# Side-chain edits in a minibinder against a molybdopterin-binding protein

## The starting interface

The target was a molybdopterin-binding protein from Burkholderiaceae, possibly a single domain of it, and the binder was a 63-residue minibinder. All structures and effects on binding were computed, not measured.

Target: MTNAALELAGHATDDALAVSGQVCRPLSLSLDDLRAFESIVAAPFDLRCFKTKRFVRGVGGYRGARLTDVIGAAGLLNESPTDFKRTVFMAVAHDGYAVTFSWHELFNTPVGERVLIAYECDGQPLGAEEGAPILFSGSDRHSAPRHVKRLARIVARVLVP

Starting design: MRNDRSPETREEFERIIREALREAKRAGLSNAERQRAAHEVLEREGFRISKLFNELMQIFLFQ

The predicted pose of the binder on its target:
Amino acid sequence: MTNAALELAGHATDDALAVSGQVCRPLSLSLDDLRAFESIVAAPFDLRCFKTKRFVRGVGGYRGARLTDVIGAAGLLNESPTDFKRTVFMAVAHDGYAVTFSWHELFNTPVGERVLIAYECDGQPLGAEEGAPILFSGSDRHSAPRHVKRLARIVARVLVP
Amino acid sequence: MRNDRSPETREEFERIIREALREAKRAGLSNAERQRAAHEVLEREGFRISKLFNELMQIFLFQ
Repeated sequence: MTNAALELAGHATDDALAVSGQVCRPLSLSLDDLRAFESIVAAPFDLRCFKTKRFVRGVGGYRGARLTDVIGAAGLLNESPTDFKRTVFMAVAHDGYAVTFSWHELFNTPVGERVLIAYECDGQPLGAEEGAPILFSGSDRHSAPRHVKRLARIVARVLVP
Repeated sequence: MRNDRSPETREEFERIIREALREAKRAGLSNAERQRAAHEVLEREGFRISKLFNELMQIFLFQ
């Protein structure tokens, strides 16, 4: 069985969410692993195109793990005591769509309280065909840019000036 | 739930971390290696590892 054959067989082989980069312990998290974190429920919201502001669709109440809890489980790896100040996290979908969060945004503002990696919506489990895992940033003024379906990786990087 | 041992107090978590960091320092490990070693001790003991871990590294490793 080749890797190409597994990809053609599809979604039954769901890729685990990888947490990597400058972390103490890289993680590989299934949807079941995400359920082991504290479960947070988000309010429903309207999804609008960032550029045009056109309504796309209503999104129900997501349930998921906080991104900060997932990062915390991997543990940040700092070579110096100031590295965290220059750390960003790239959230990357399977198709390469990517967004960023800074350490300050996640851990030093209220924004991080509402950044979720969702595995359920309105009480219904989400599989790969429904786009899980879905990253959602609940405090964004415009939610669509950081609404990331089929999240594949969280990569911690210390930026070098 | 598949994990996750929590310490009974913050002080218990701090003690475990400080002991792990002290042993790593005496073993001559680098700061990066010490952080990984402390993380490994907690994981091996079954603790849920949270953002408190990074706070404690700032307090006890980089002081």

The binder sat on the target mainly through its second and third helices. In helix 2, Gln35, Arg36 and His39 lay against target Cys24, Leu77 and Asn78, and His39 also hydrogen-bonded to the backbone of target Ala73 and Ala74. Helix 3 reached target Leu76, Pro81, Phe84 and Phe107. Binder Arg2 and Glu43 formed salt bridges with target Asp33 and Arg25, respectively.

## Helix 3 and the loop before it

The first candidate carried Lys51Glu, at a helix 3 position resting on target Phe107. Binding was predicted to improve, and the candidate became the running best. Glutamate kept that contact, while binder Asn54 moved its hydrogen bond from target Leu76 to Asn78. The charge reversal may have mattered, although no salt bridge appeared to account for it.

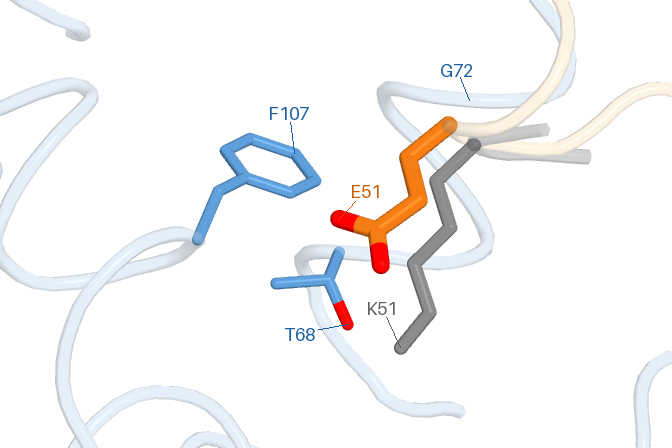
Lys51Glu near target Thr68, Gly72 and Phe107, with the old side chain gray, the new one orange and target residues blue. Here and below, any dashes link polar atoms that lie close in one sampled model; only those that persist from model to model count as bonds in the text.

Arg36Gln + Gln58Arg changed two backbone hydrogen-bond partners: Arg36 in helix 2 bonded to target Cys24, and Gln58 in helix 3 bonded to target Pro81 while touching Phe84. The predicted affinity trailed far behind that of the running best. The complex could not be modelled reliably, leaving the cause unresolved.

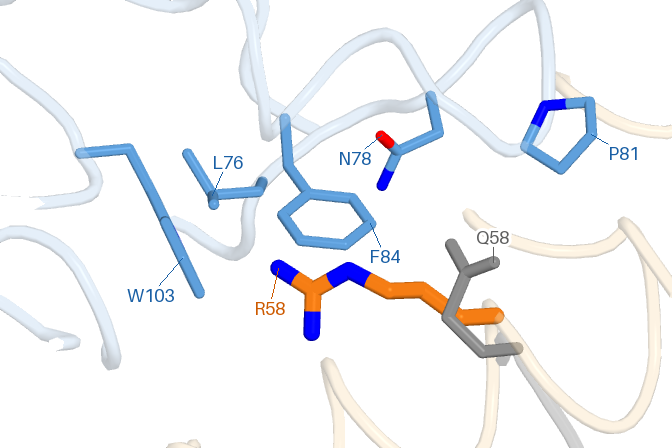
Gln58Arg, laid onto the earlier pose, near target Pro81, Phe84 and Trp103.

The next candidate was Glu43Val + Arg48Leu + Ser50Gln + Asn54Gln. Glu43 paired with target Arg25, loop residue Arg48 had no stable partner, Ser50 grazed target Gly72, and Asn54 contacted target Leu76 and Asn78. Against the running best, this variant won on predicted affinity and replaced it.

The pose shifted. Val43 touched target Ala73, and Leu48 covered target Phe37, Gly72 and Ala73. Gln50 bonded to the backbone of target Leu76 and reached Phe107, while Gln54 kept the bond to target Asn78 and reached Phe84 and Trp103. Added nonpolar contact and longer amide side chains plausibly outweighed the lost salt bridge, but no edit could be credited alone.

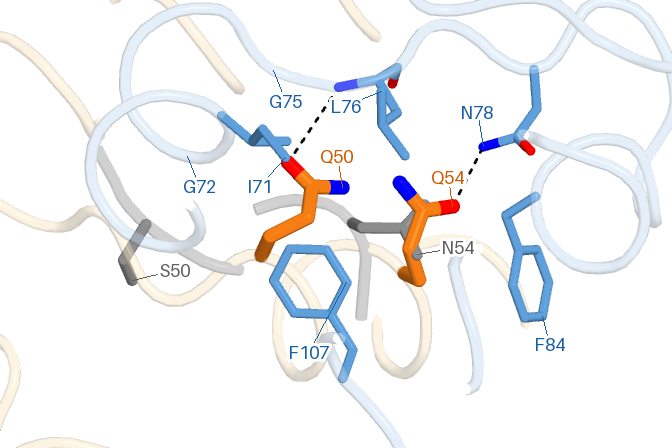
Asn54Gln and Ser50Gln near target Leu76, Asn78, Phe84 and Phe107.

## Helix 2 and its neighbors

In Met1Ser + Ala32Lys, the original N-terminal methionine lay on target Phe37, and Ala32 in helix 2 only brushed target Leu77. The predicted effect on binding was favorable, and both edits were kept. Ser1 grazed target Glu38, whereas Lys32 lay along target Leu77 and Glu79. Lysine's length probably helped it reach this loop.

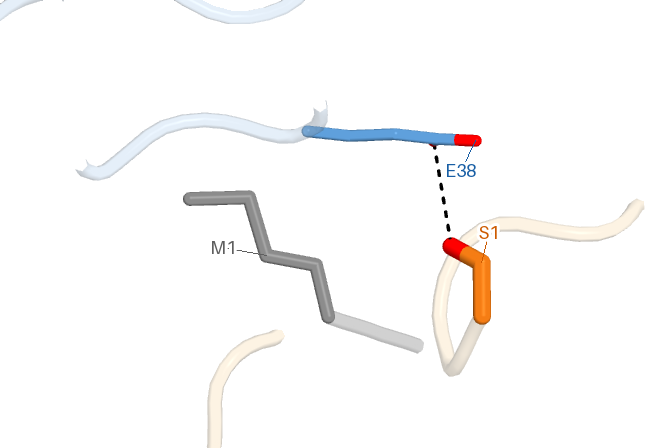
Met1Ser near target Glu38, with the old binder laid onto the new pose.

Gln35Arg + His39Met + Phe53Glu + Phe62Asn altered both contact helices. Gln35 hydrogen-bonded to target Asn78, and His39 to the backbone of target Gly72, Ala73 and Gly75. Phe53 touched target Cys24, and Phe62 touched target Asn78 and Pro81. The predicted consequence for complex formation was a large loss, with no dependable pose. Methionine cannot reproduce histidine's hydrogen bonds, a plausible contributor among four simultaneous changes.

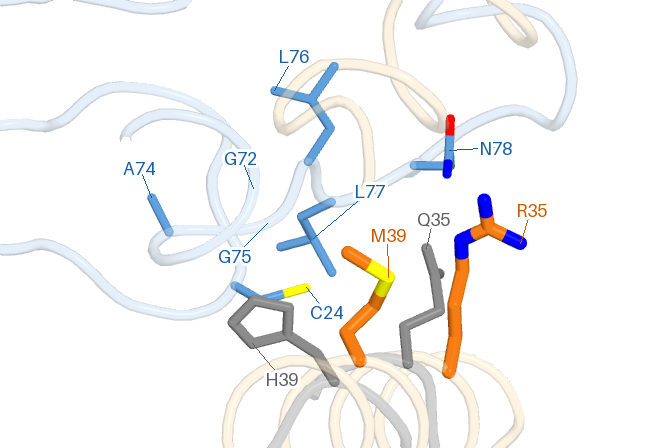
His39Met and Gln35Arg, laid onto the earlier pose, near target Gly72, Gly75, Leu77 and Asn78.

Lys32Ala + Gln54Asn restored two starting residues, replacing a lysine on target Leu77 and Glu79 and a glutamine on target Asn78, Phe84 and Trp103. With these edits, the binder was expected to bind worse. Ala32 scarcely reached target Leu77, and Asn54 kept its hydrogen bond but lost target Trp103, suggesting that length was useful at one or both positions.

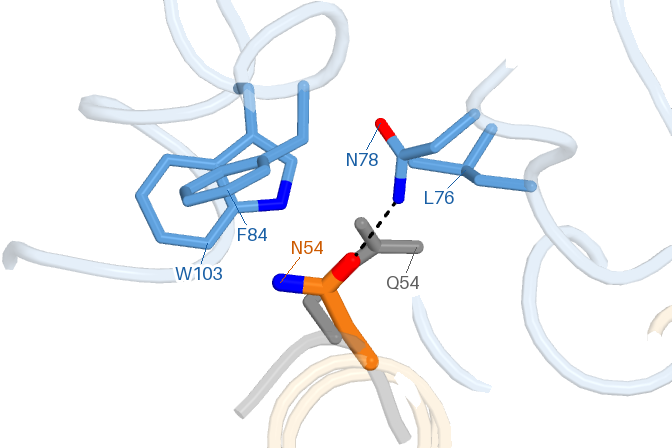
Gln54Asn near target Asn78, Phe84 and Trp103.

Phe13Met + Arg36Ile changed a helix 1 residue with no lasting target contact and the arginine bonded to target Cys24. Predicted binding improved, making this the running best. Met13 remained off the interface, and Ile36 packed against target Cys24 without a hydrogen bond. Binder Gln54 gained a bond to the backbone of target Leu76. A compact hydrophobic residue may suit position 36, although an indirect contribution from Met13 could not be excluded.

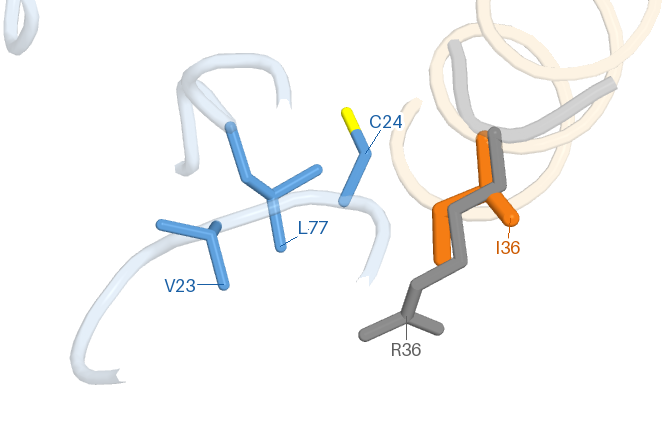
Arg36Ile near target Val23, Cys24 and Leu77.

## The aromatic patch and the Pro81 loop of the target

Arg22Ala + Glu51Arg replaced a noncontacting helix 1 arginine and the glutamate lying on target Trp103 and Phe107. The computed affinity fell far below that of the running best. Arg51 still touched both rings, so the contacts offered little explanation. Positive charge at position 51 may have been unfavorable, or losing Arg22 may have affected the binder's fold.

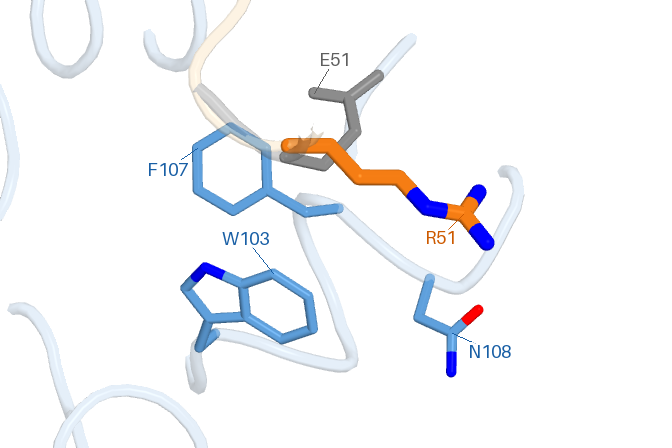
Glu51Arg near target Trp103, Phe107 and Asn108.

Gln58Ile replaced the residue that bonded to the backbone of target Pro81 and touched Phe84. The variant roughly tied on predicted affinity and was not adopted. Isoleucine packed against both residues, perhaps compensating for the missing hydrogen bond.

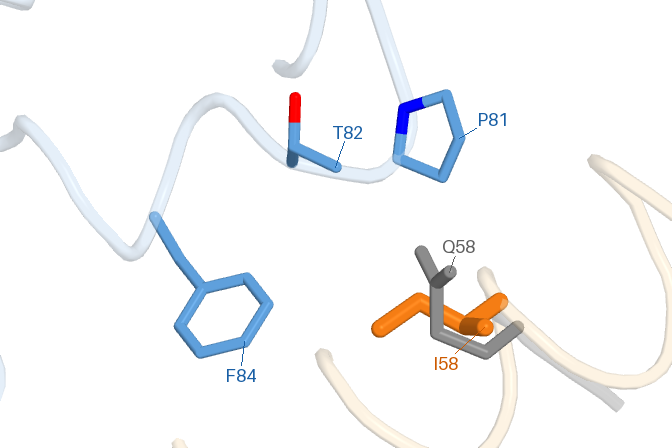
Gln58Ile near target Pro81, Thr82 and Phe84.

Ser6Asp + Glu51Arg combined a change in the noncontacting N-terminal loop with replacement of the glutamate on the target's aromatic pair. The prediction for binding was unfavorable. Asp6 stayed clear of the target, and Arg51 retained only target Phe107. This again suggested that arginine suited the position poorly.

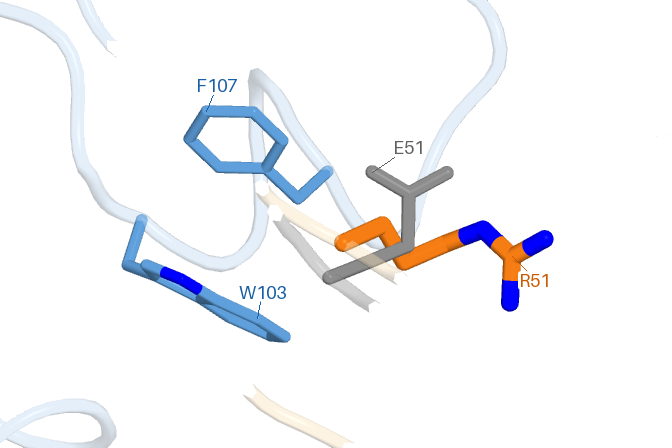
Glu51Arg near target Trp103 and Phe107.

Leu48Ser + Phe62Met changed the leucine covering target Phe37, Asp69, Gly72 and Ala73 and the phenylalanine on target Asn78 and Pro81. A large loss in complex formation was predicted. Neither new residue held a stable contact, the pose shifted, and binder His39 lost two backbone hydrogen bonds. Small, polar serine and flexible methionine probably failed to replace two hydrophobic anchors.

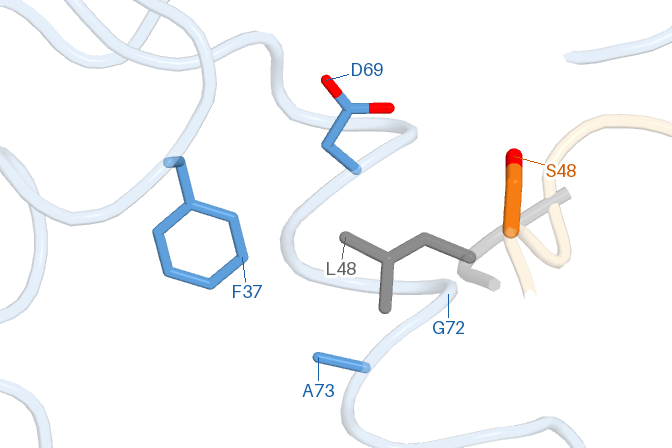
Leu48Ser near target Phe37, Asp69, Gly72 and Ala73.

Glu51Arg + Gln58Leu altered the contacts with target Trp103 and Phe107 and with target Pro81 and Phe84. This candidate was expected to bind worse. Leu58 packed much as isoleucine had, whereas Arg51 lost target Trp103. Arginine was thus the likelier cause, although it was never tested alone.

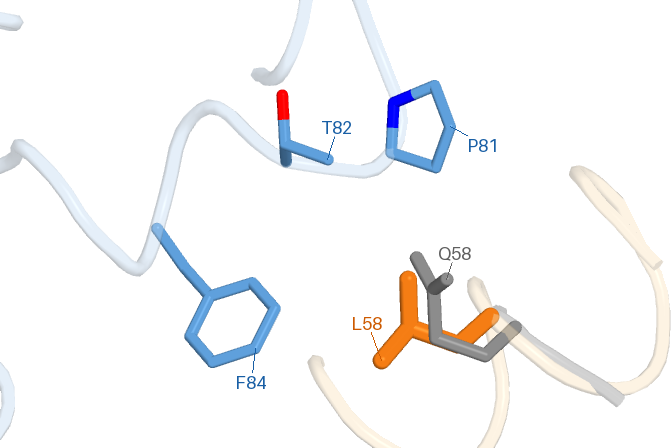
Gln58Leu near target Pro81, Thr82 and Phe84.

Glu51Asp + Gln58Glu placed acidic residues at those same two contact sites. Modelled binding worsened. Asp51 retained both target rings, but Glu58 only skimmed target Pro81, Thr82 and Phe84. Glutamate cannot donate glutamine's hydrogen bond and suits nonpolar packing poorly, which may explain the decline.

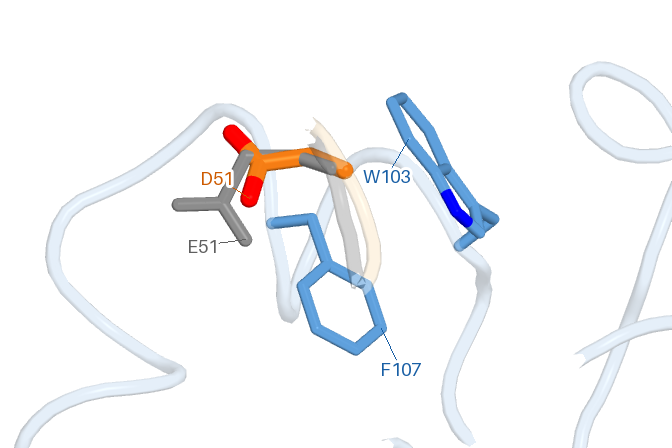
Glu51Asp near target Trp103 and Phe107.

## The binder's N-terminal loop and contacts along the target's Gly72–Pro81 stretch

Asp4Thr changed an N-terminal loop residue with no persistent target contact. Its predicted affinity trailed that of the running best. Thr4 also stayed off the target, yet binder His39 exchanged its bonds to target Gly72 and Gly75 for one to Ala74. How the edit caused this was unclear.

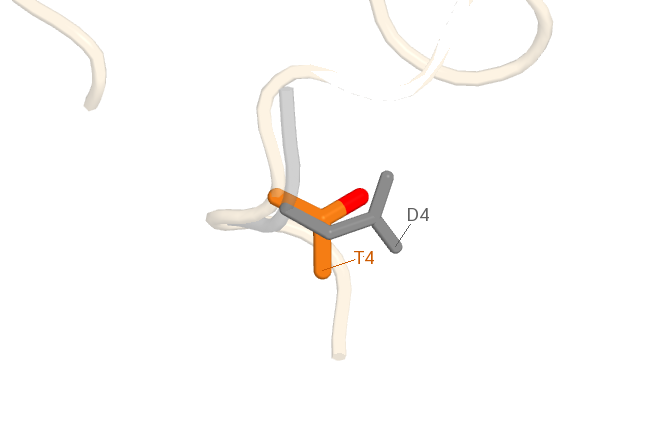
Asp4Thr, with no target residue close enough to be drawn.

Ala24Ser + Gln50Thr replaced a noncontacting helix 1 alanine and the glutamine that bonded to target Leu76 and touched Gly75 and Phe107. The variant lost heavily on predicted affinity. Ser24 made no steady contact, Thr50 touched only target Asp69, and binder Leu48 lost target Phe37 and Asp69. Threonine was probably too short to reach the target's Leu76 backbone, and both new residues favor helices less than those they replaced.

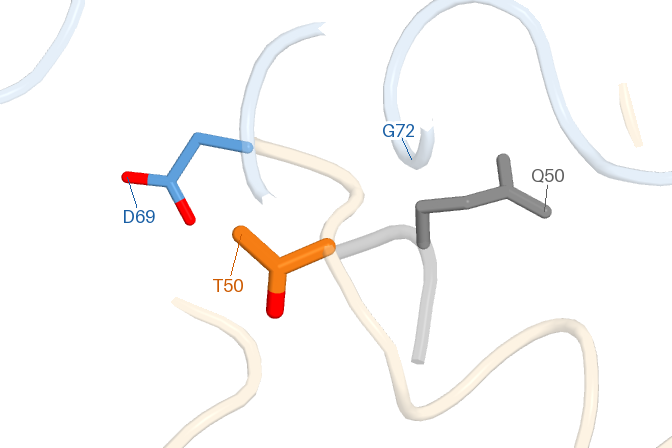
Gln50Thr near target Asp69 and Gly72, with the old binder laid onto the new pose.

In Phe53Glu + Phe62Met, the first phenylalanine only brushed target Leu76, while the second lay on target Asn78 and Pro81. The computed effect on binding was unfavorable. Glu53 grazed target Gly72, and Met62 again found no stable partner. The ring at position 62 was probably useful, though the new charge at 53 could also have contributed.

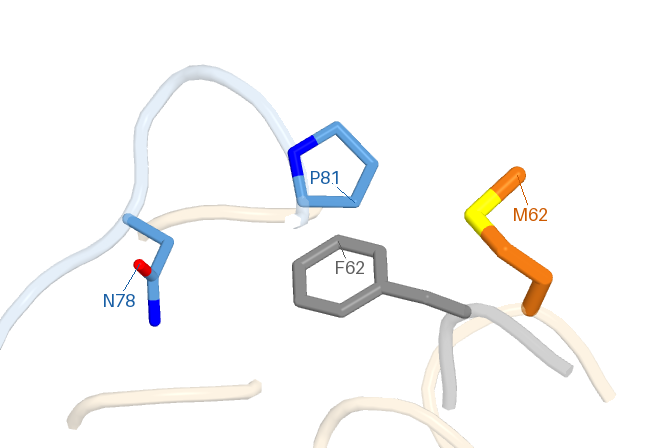
Phe62Met near target Asn78 and Pro81.

Gln54Thr replaced a side chain that hydrogen-bonded to target Leu76 and Asn78 and touched Phe84. No clear difference in complex formation was predicted, and the running best stood. Threonine kept only the contact with target Phe84, suggesting that those hydrogen bonds were dispensable here.

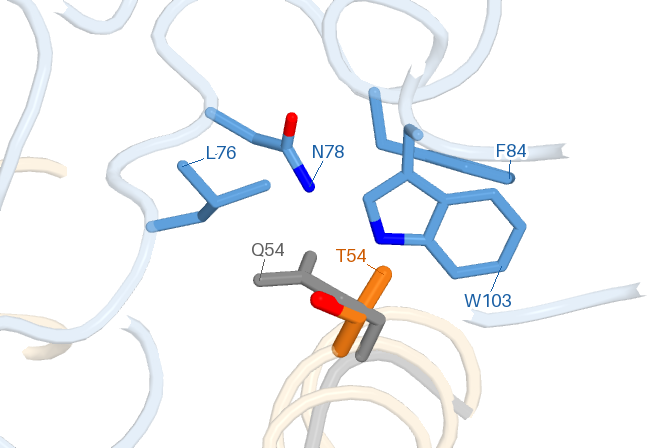
Gln54Thr near target Leu76, Asn78, Phe84 and Trp103.

## The final design and the target's preferences

The best design overall carried Met1Ser + Phe13Met + Ala32Lys + Arg36Ile + Glu43Val + Arg48Leu + Ser50Gln + Lys51Glu + Asn54Gln. It was predicted to bind far better than the starting design, with a confidently modelled interface.

Final design: SRNDRSPETREEMERIIREALREAKRAGLSNKERQIAAHEVLVREGFLIQELFQELMQIFLFQ

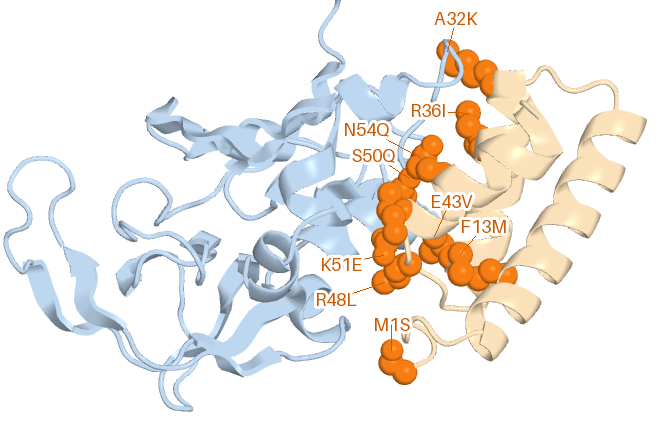
The final complex, with the target pale blue, the binder pale orange and side chains that differ from the start as orange spheres.

The predictions favored a binder that hydrogen-bonded to the target's exposed backbone from Gly72 to Asn78, using Gln35, His39 and the long amide of Gln50. Around this polar center they favored hydrophobic packing: Ile36 on target Cys24, Leu48 on target Phe37 and Ala73, and Phe62 on target Pro81. The long side chain of Lys32 added contact with target Leu77. Most of these preferences were inferred from combined edits.

Single edits showed a predicted preference for glutamate over lysine at binder position 51, beside target Trp103 and Phe107, and tolerance for threonine at 54 and isoleucine at 58. The predictions argued against positive charge at 51, short polar residues at 48 and 50, methionine at 62 and charged residues at 58. They also favored keeping Asp4, even though it made no steady contact with the target.